The target is an Fe-S metabolism associated domain-containing protein from Pseudomonadota, possibly a single domain of it. Its site combines a helical surface with neighbouring loops, and the binder is a 64-residue minibinder that meets it with two helices.

Target sequence: METFSIDYPRVVETFEFLQDWDARYHFITELGEKLENYPDEERIDLYLVPECMSTVYIRAIRGSGGFFTFRGDCDTSTVKGVVAILLAMFNGKTAQEIEEFDADAEFEKLGLFEHLSPSRHVGVYAMVQRVKRQVSAIELTQD

Starting binder: NKYEFLRRFIEQLEEEASDAEFRKRNKEIYEELFPNLARDFRRKGFSEEEIKAFKKYLDYLFNQ

Modelled complex:
Amino acid sequence: METFSIDYPRVVETFEFLQDWDARYHFITELGEKLENYPDEERIDLYLVPECMSTVYIRAIRGSGGFFTFRGDCDTSTVKGVVAILLAMFNGKTAQEIEEFDADAEFEKLGLFEHLSPSRHVGVYAMVQRVKRQVSAIELTQD
Amino acid sequence: NKYEFLRRFIEQLEEEASDAEFRKRNKEIYEELFPNLARDFRRKGFSEEEIKAFKKYLDYLFNQ
Repeated sequence: METFSIDYPRVVETFEFLQDWDARYHFITELGEKLENYPDEERIDLYLVPECMSTVYIRAIRGSGGFFTFRGDCDTSTVKGVVAILLAMFNGKTAQEIEEFDADAEFEKLGLFEHLSPSRHVGVYAMVQRVKRQVSAIELTQD
Repeated sequence: NKYEFLRRFIEQLEEEASDAEFRKRNKEIYEELFPNLARDFRRKGFSEEEIKAFKKYLDYLFNQ
């Protein structure tokens, strides 16, 4: 399985270890730098999250056994790191697991919503919605 | 403290919403995604009355 390499439980452990928000922001930025290069041919409206003030692309990919992986990109470093965390949350899950997953609650537990501007906070809701909509649409086309 | 979070959220939103182009772009976005925001406010312990008051203030900010 070719998967996004960031492990969400590891992200949670790291946040719990790093109590300083400057350190957490640095870590978030580093996570964004670990995202795989986003293909230029996939920089299209189909994968755009238009509710985000930054330019955000997300693509869900259905793999073997119905486990999903994701590509993601953003043109600002902090939001790109948030994209990386979001993709780590969903990576390796089935469509049902993704549908049932409460990503908003996870961002709240990390304390991230308290440290995002209102527009970025709302942008995260849009990103989660986009992931779930893409996964649902892909799953409906499977035999 | 949930009220410290709300105060900071509103202060930052007032700053963002002071710009007319921001208000134009984001009015419908906030309307669409308000259910998500309301759910997170409930998780933080805000009452339905507090959430309604916040929604009314959001509507005021985006229609000024």

The site spans target loop residues Pro50 to Met53 and a largely helical stretch from Asp102 to Arg133; all residues named below position 50 are the binder's. The structures, and whether each change helps or harms binding, are computed predictions that no measurement has confirmed. Each step modifies the best design so far, the incumbent, and is compared with it.

## Step 1: position 40

Changing Asp40 to His, in the second helix, is predicted to be severely damaging. The aspartate hydrogen-bonds to and rests against target Tyr125, though it lies near the like-charged Asp104. The variant has no reliable pose, so contacts cannot explain the loss. Asp40 stays.

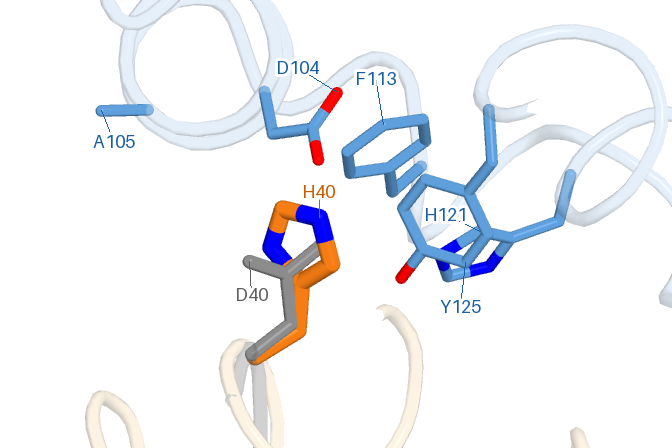
Asp40 to His, overlaid on the incumbent's pose near Asp104, His121 and Tyr125, with the old side chain gray, the new orange and target residues blue. Throughout, dashed lines are the polar contacts of just the one model drawn; the description keeps to bonds found in a majority of the models.

## Step 2: position 30

Tyr30 to Phe, in the second helix, is predicted to be strongly advantageous. Tyrosine hydrogen-bonds to the backbone of target Pro118 and touches Val122; phenylalanine gives up that bond and lies against Pro118, Ser119 and Val122. Close nonpolar contact seems worth more here than the hydroxyl. This design becomes the incumbent.

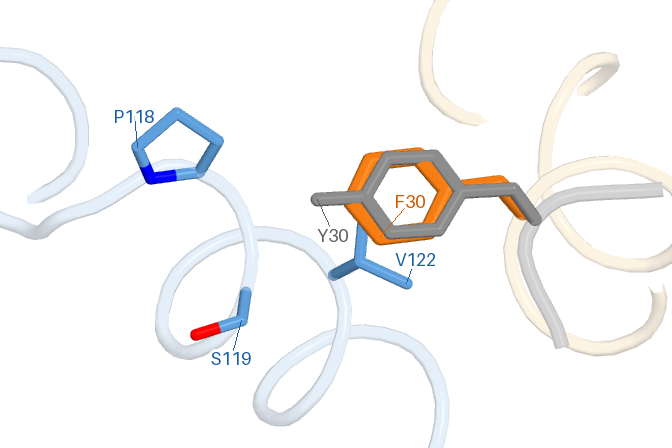
Tyr30 to Phe beside Pro118, Ser119 and Val122.

## Step 3: positions 9, 33 and 39

Together, Phe9 to Tyr, Leu33 to Trp and Arg39 to Tyr are predicted to be damaging. Tyr9 keeps the same partners, and Trp33 extends to target Gln129. However, Tyr39 cannot replace arginine's salt bridges to Asp102 and Asp104, and Asn36 loses its hydrogen bond to Asp104. Blame cannot be apportioned, and none is kept.

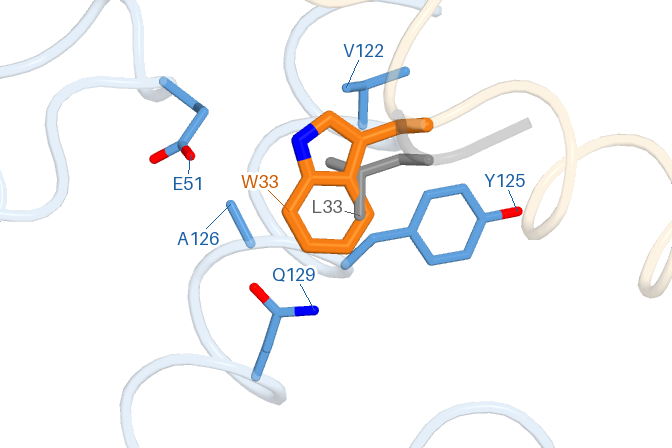
Leu33 to Trp among Val122, Tyr125, Ala126 and Gln129.

## Step 4: position 33

Alone, Leu33 to Phe is predicted to be advantageous. The second-helix ring retains leucine's contacts with target Val122, Tyr125 and Ala126 and adds Gln129, while Leu37 gains His121. It probably covers this largely hydrophobic patch more fully, and the incumbent now carries Phe33.

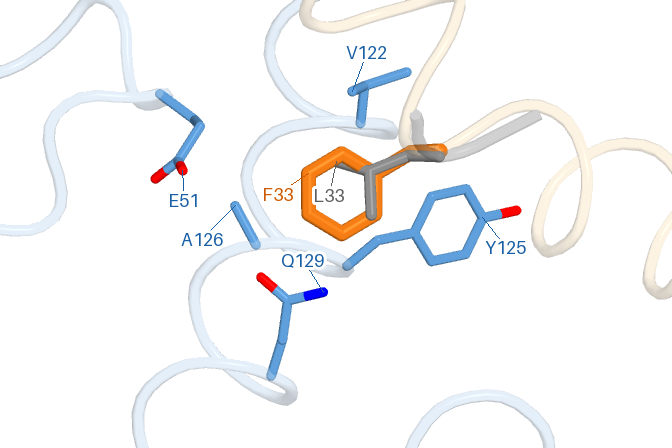
Leu33 to Phe among Val122, Tyr125, Ala126 and Gln129.

## Step 5: position 32

The charge reversal Glu32 to Arg is predicted to be tolerated. An unfavourable approach to target Glu51 becomes a salt bridge, yet brings no clear gain, perhaps because water screens these charges. Glu32 remains.

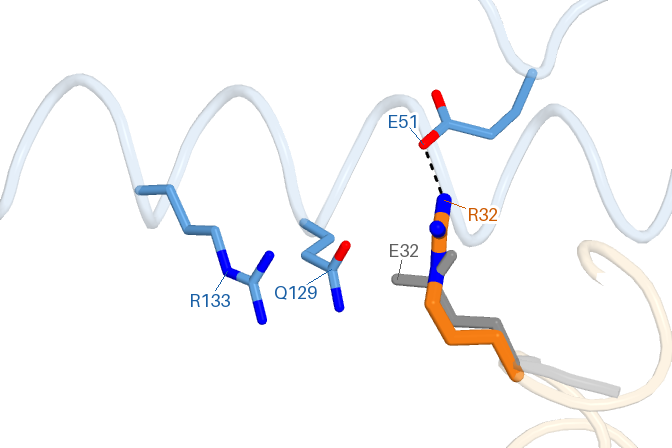
Glu32 to Arg near Glu51, Gln129 and Arg133.

## Step 6: positions 22, 29 and 36

Combining Phe22 to Lys, Ile29 to Arg and Asn36 to Phe is predicted to be severely damaging. Lys22 lets go of target Met53 and Ser119, and Phe36 trades a hydrogen bond to Asp104 for contact with Gln129. Arg29 bonds to the Glu51 backbone, but Arg25 loses its backbone bond to Cys52. Any of these second-helix changes could be responsible; all are dropped.

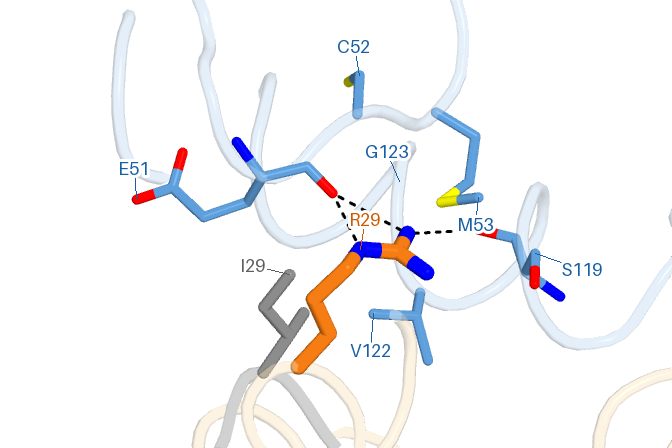
Ile29 to Arg beside Glu51, Cys52 and Met53.

## Step 7: positions 22, 33 and 37

The set Phe22 to Tyr, Phe33 to Leu and Leu37 to Lys is also predicted to be severely damaging, and yields no dependable pose. It undoes step 4 and puts a charge where leucine lay against target His121 and Tyr125. Both may contribute, and the incumbent stands.

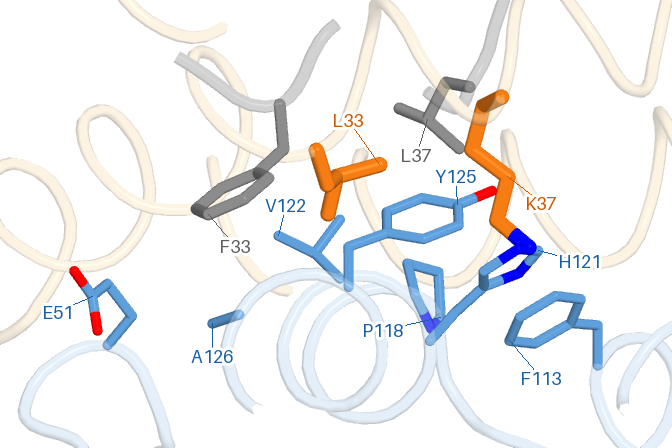
Phe33 to Leu and Leu37 to Lys, overlaid on the incumbent's pose near His121, Val122 and Tyr125.

## Step 8: position 9

In the first helix, Phe9 to Leu is predicted to be damaging. Leucine still meets target Pro118 but misses His121, which Leu37 also loses. An aromatic ring's reach seems necessary to span both, so Phe9 is retained.

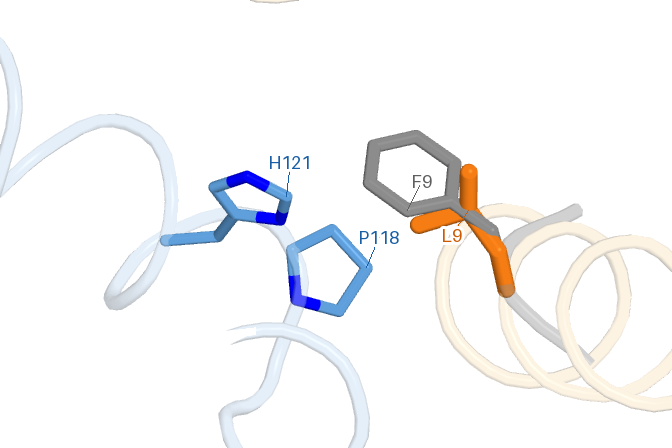
Phe9 to Leu beside Pro118 and His121.

## Step 9: position 16

Glu16 to Arg, also in the first helix, is predicted to be damaging. Glutamate hydrogen-bonds to both the backbone and side chain of target Ser119. Arginine, a donor rather than an acceptor, only grazes Ser119 and Met53, and Phe22 and Phe30 lose the serine too. The carboxylate apparently secures this region, and it stays.

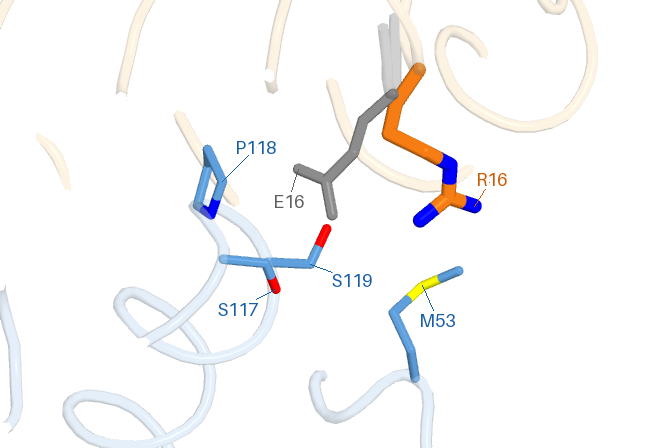
Glu16 to Arg near Met53 and Ser119.

## Step 10: position 33

Shrinking Phe33 to Val is predicted to be damaging. Valine holds target Val122 and Tyr125 but falls short of Ala126 and Gln129, probably leaving the patch underfilled. The incumbent is unchanged.

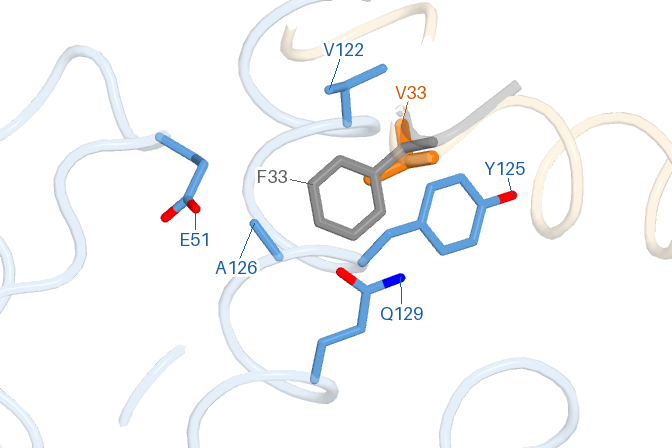
Phe33 to Val among Val122, Tyr125, Ala126 and Gln129.

## Step 11: position 33

Phe33 to Tyr adds only a hydroxyl, yet is predicted to be severely damaging. The residue now hydrogen-bonds to target His121 and leaves Ala126 and Gln129, while Leu37 loses His121 and Phe30 loses Ser119. Satisfying the polar group may pull the ring from its seat. Phe33 is kept.

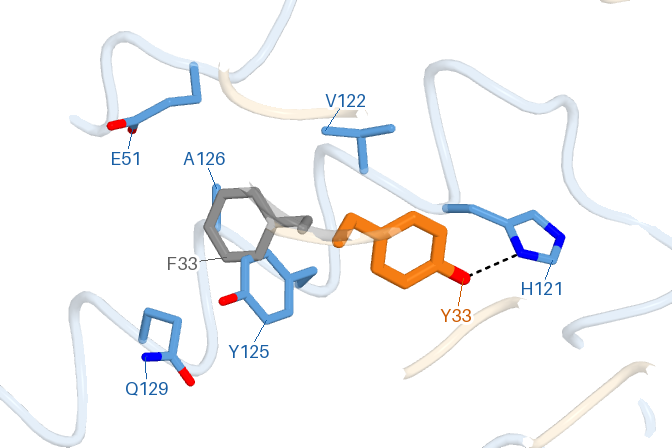
Phe33 to Tyr near His121, Val122, Tyr125 and Ala126.

## Step 12: positions 25, 33 and 37

Made jointly, Arg25 to Pro, Phe33 to Met and Leu37 to Gln are predicted to be severely damaging. No trustworthy pose emerges. Proline could distort the second helix and cannot mimic arginine's bond to the target Cys52 backbone, while the other changes remove a ring and add polarity beside Tyr125. Their effects are inseparable, and all are discarded.

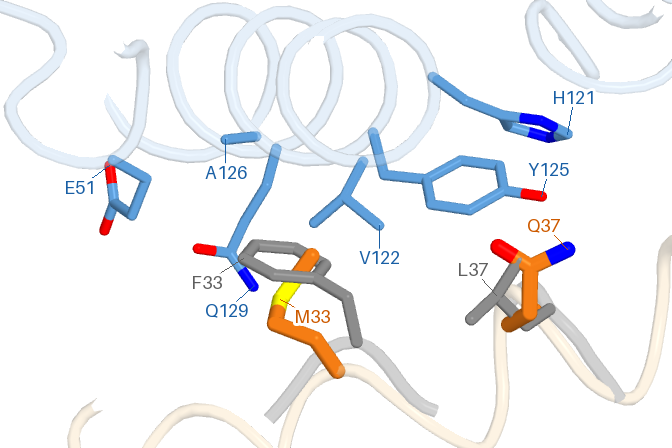
Phe33 to Met and Leu37 to Gln, overlaid on the incumbent's pose near His121, Val122 and Tyr125.

## Step 13: position 39

Arg39 to Lys is predicted to be tolerated. Lysine preserves the salt bridge to target Asp102, suggesting that either positive side chain serves. With no clear gain, Arg39 remains.

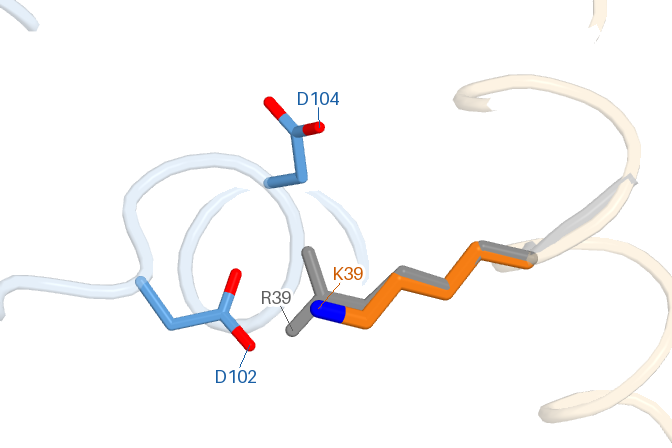
Arg39 to Lys near Asp102 and Asp104.

## Step 14: position 43

Further along the second helix, Arg43 to Met is likewise predicted to be tolerated. The salt bridge to target Asp102 disappears, methionine merely brushes Ala105 and Glu108, and Asp40 releases Tyr125. These contacts appear dispensable, but the change is not adopted.

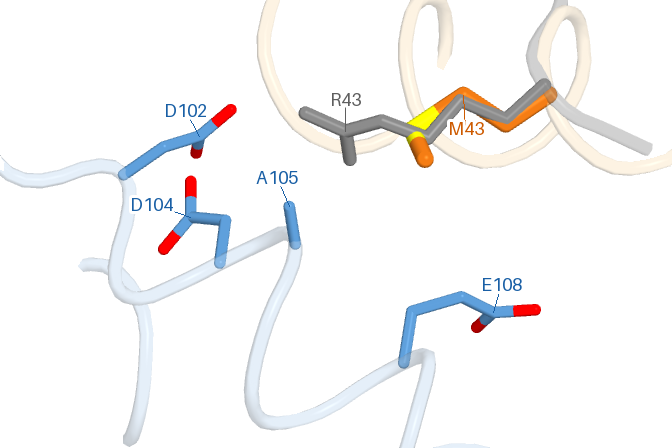
Arg43 to Met near Asp102, Ala105 and Glu108.

## Step 15: position 30

Replacing Phe30 with Ser is predicted to be severely damaging. The small polar residue keeps no lasting hold on the target, abandoning Pro118, Ser119 and Val122. As in step 2, nonpolar coverage seems to matter here, and Phe30 stays.

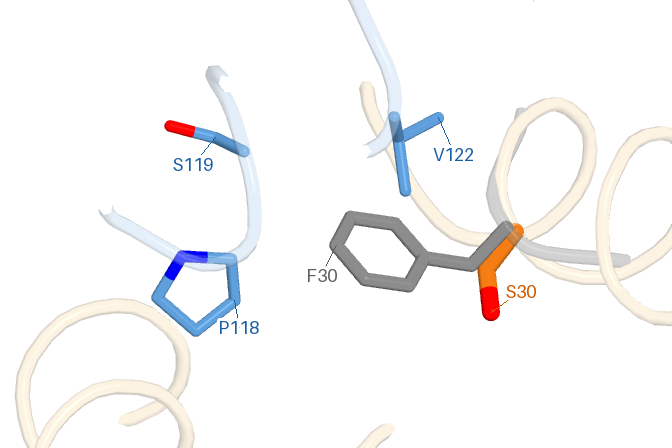
Phe30 to Ser beside Pro118, Ser119 and Val122.

## Step 16: positions 5, 9 and 40

As a group, Phe5 to Tyr, Phe9 to Trp and Asp40 to His are predicted to be advantageous. Tyr5 still lies against target Glu114. Trp9 keeps Pro118 and now hydrogen-bonds to His121. His40 leaves Tyr125 to nestle against Glu108, Phe113 and His121, hydrogen-bonding to Glu108 as Lys44 loses its salt bridge there.

All three enter the incumbent, with no individual credit. Since His40 alone is predicted to be severely damaging in step 1, its effect probably depends on the surrounding residues.

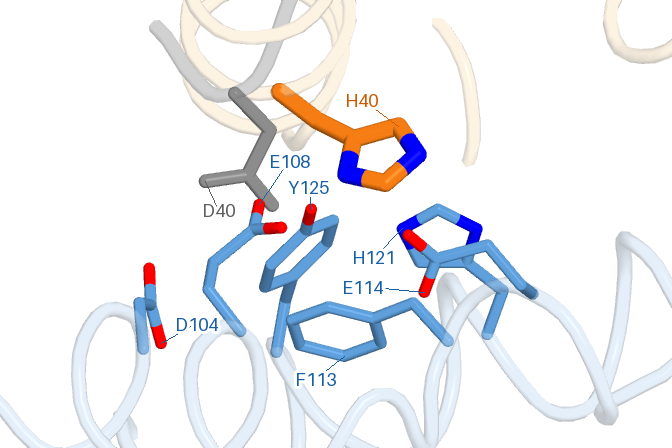
Asp40 to His among Glu108, Phe113, His121 and Tyr125.

## Step 17: position 22

On its own, Phe22 to Tyr is predicted to be tolerated. The ring stays against target Met53 and gains a hydrogen bond to Ser119, while Glu16 sits less snugly on that serine. The effects may cancel, and Phe22 remains.

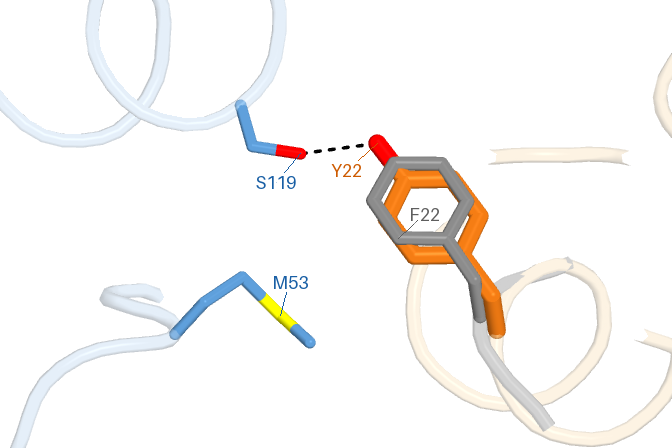
Phe22 to Tyr beside Met53 and Ser119.

## Step 18: position 12

Gln12 to Gly, in the first helix, is predicted to be tolerated. Contact with target Pro118 nearly vanishes, so glutamine seems to contribute little. The incumbent keeps Gln12.

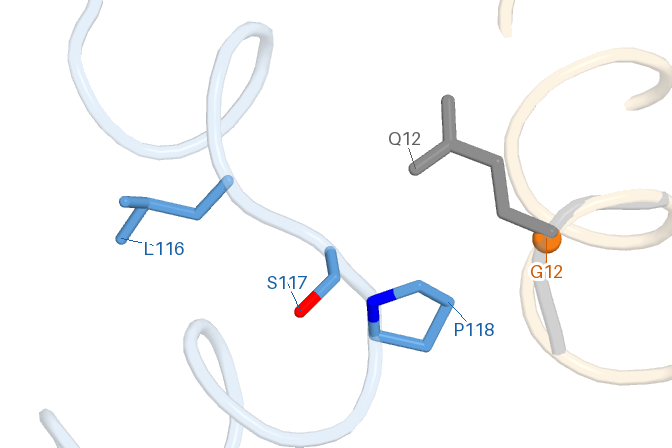
Gln12 to Gly near Leu116, Ser117 and Pro118.

## What the target favours

The best design comes from step 16 and carries Tyr5, Trp9, Phe30, Phe33 and His40. It is predicted to be strongly advantageous relative to the start, with a confidently modelled interface.

Final binder: NKYEYLRRWIEQLEEEASDAEFRKRNKEIFEEFFPNLARHFRRKGFSEEEIKAFKKYLDYLFNQ

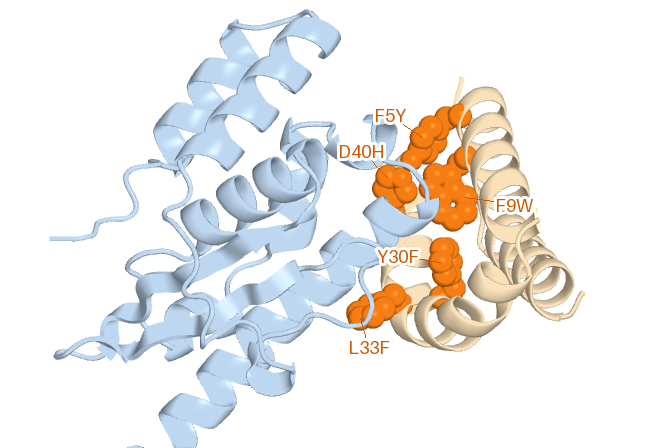
The final complex, with the target pale blue, the binder pale orange and side chains differing from the start as orange spheres.

The predictions favour a nonpolar core, with phenylalanine at binder position 30 over target Pro118, Ser119 and Val122, and at 33 over Val122, Tyr125 and Ala126. Around it they favour an aromatic residue at 9 that reaches His121, and glutamate at 16 to bond with Ser119. His40 is supported only alongside the other final changes. Arg25, Ile29, Asn36 and Leu37 seem worth preserving, although each is changed only in combination.

Positions 12, 32 and 43 appear more permissive, while 22 accepts phenylalanine or tyrosine and 39 accepts arginine or lysine. The predictions argue against charge reversal at 16, smaller side chains at 9, 30 and 33, and tyrosine at either core position, where a hydrogen bond seems a poor exchange for close nonpolar fit.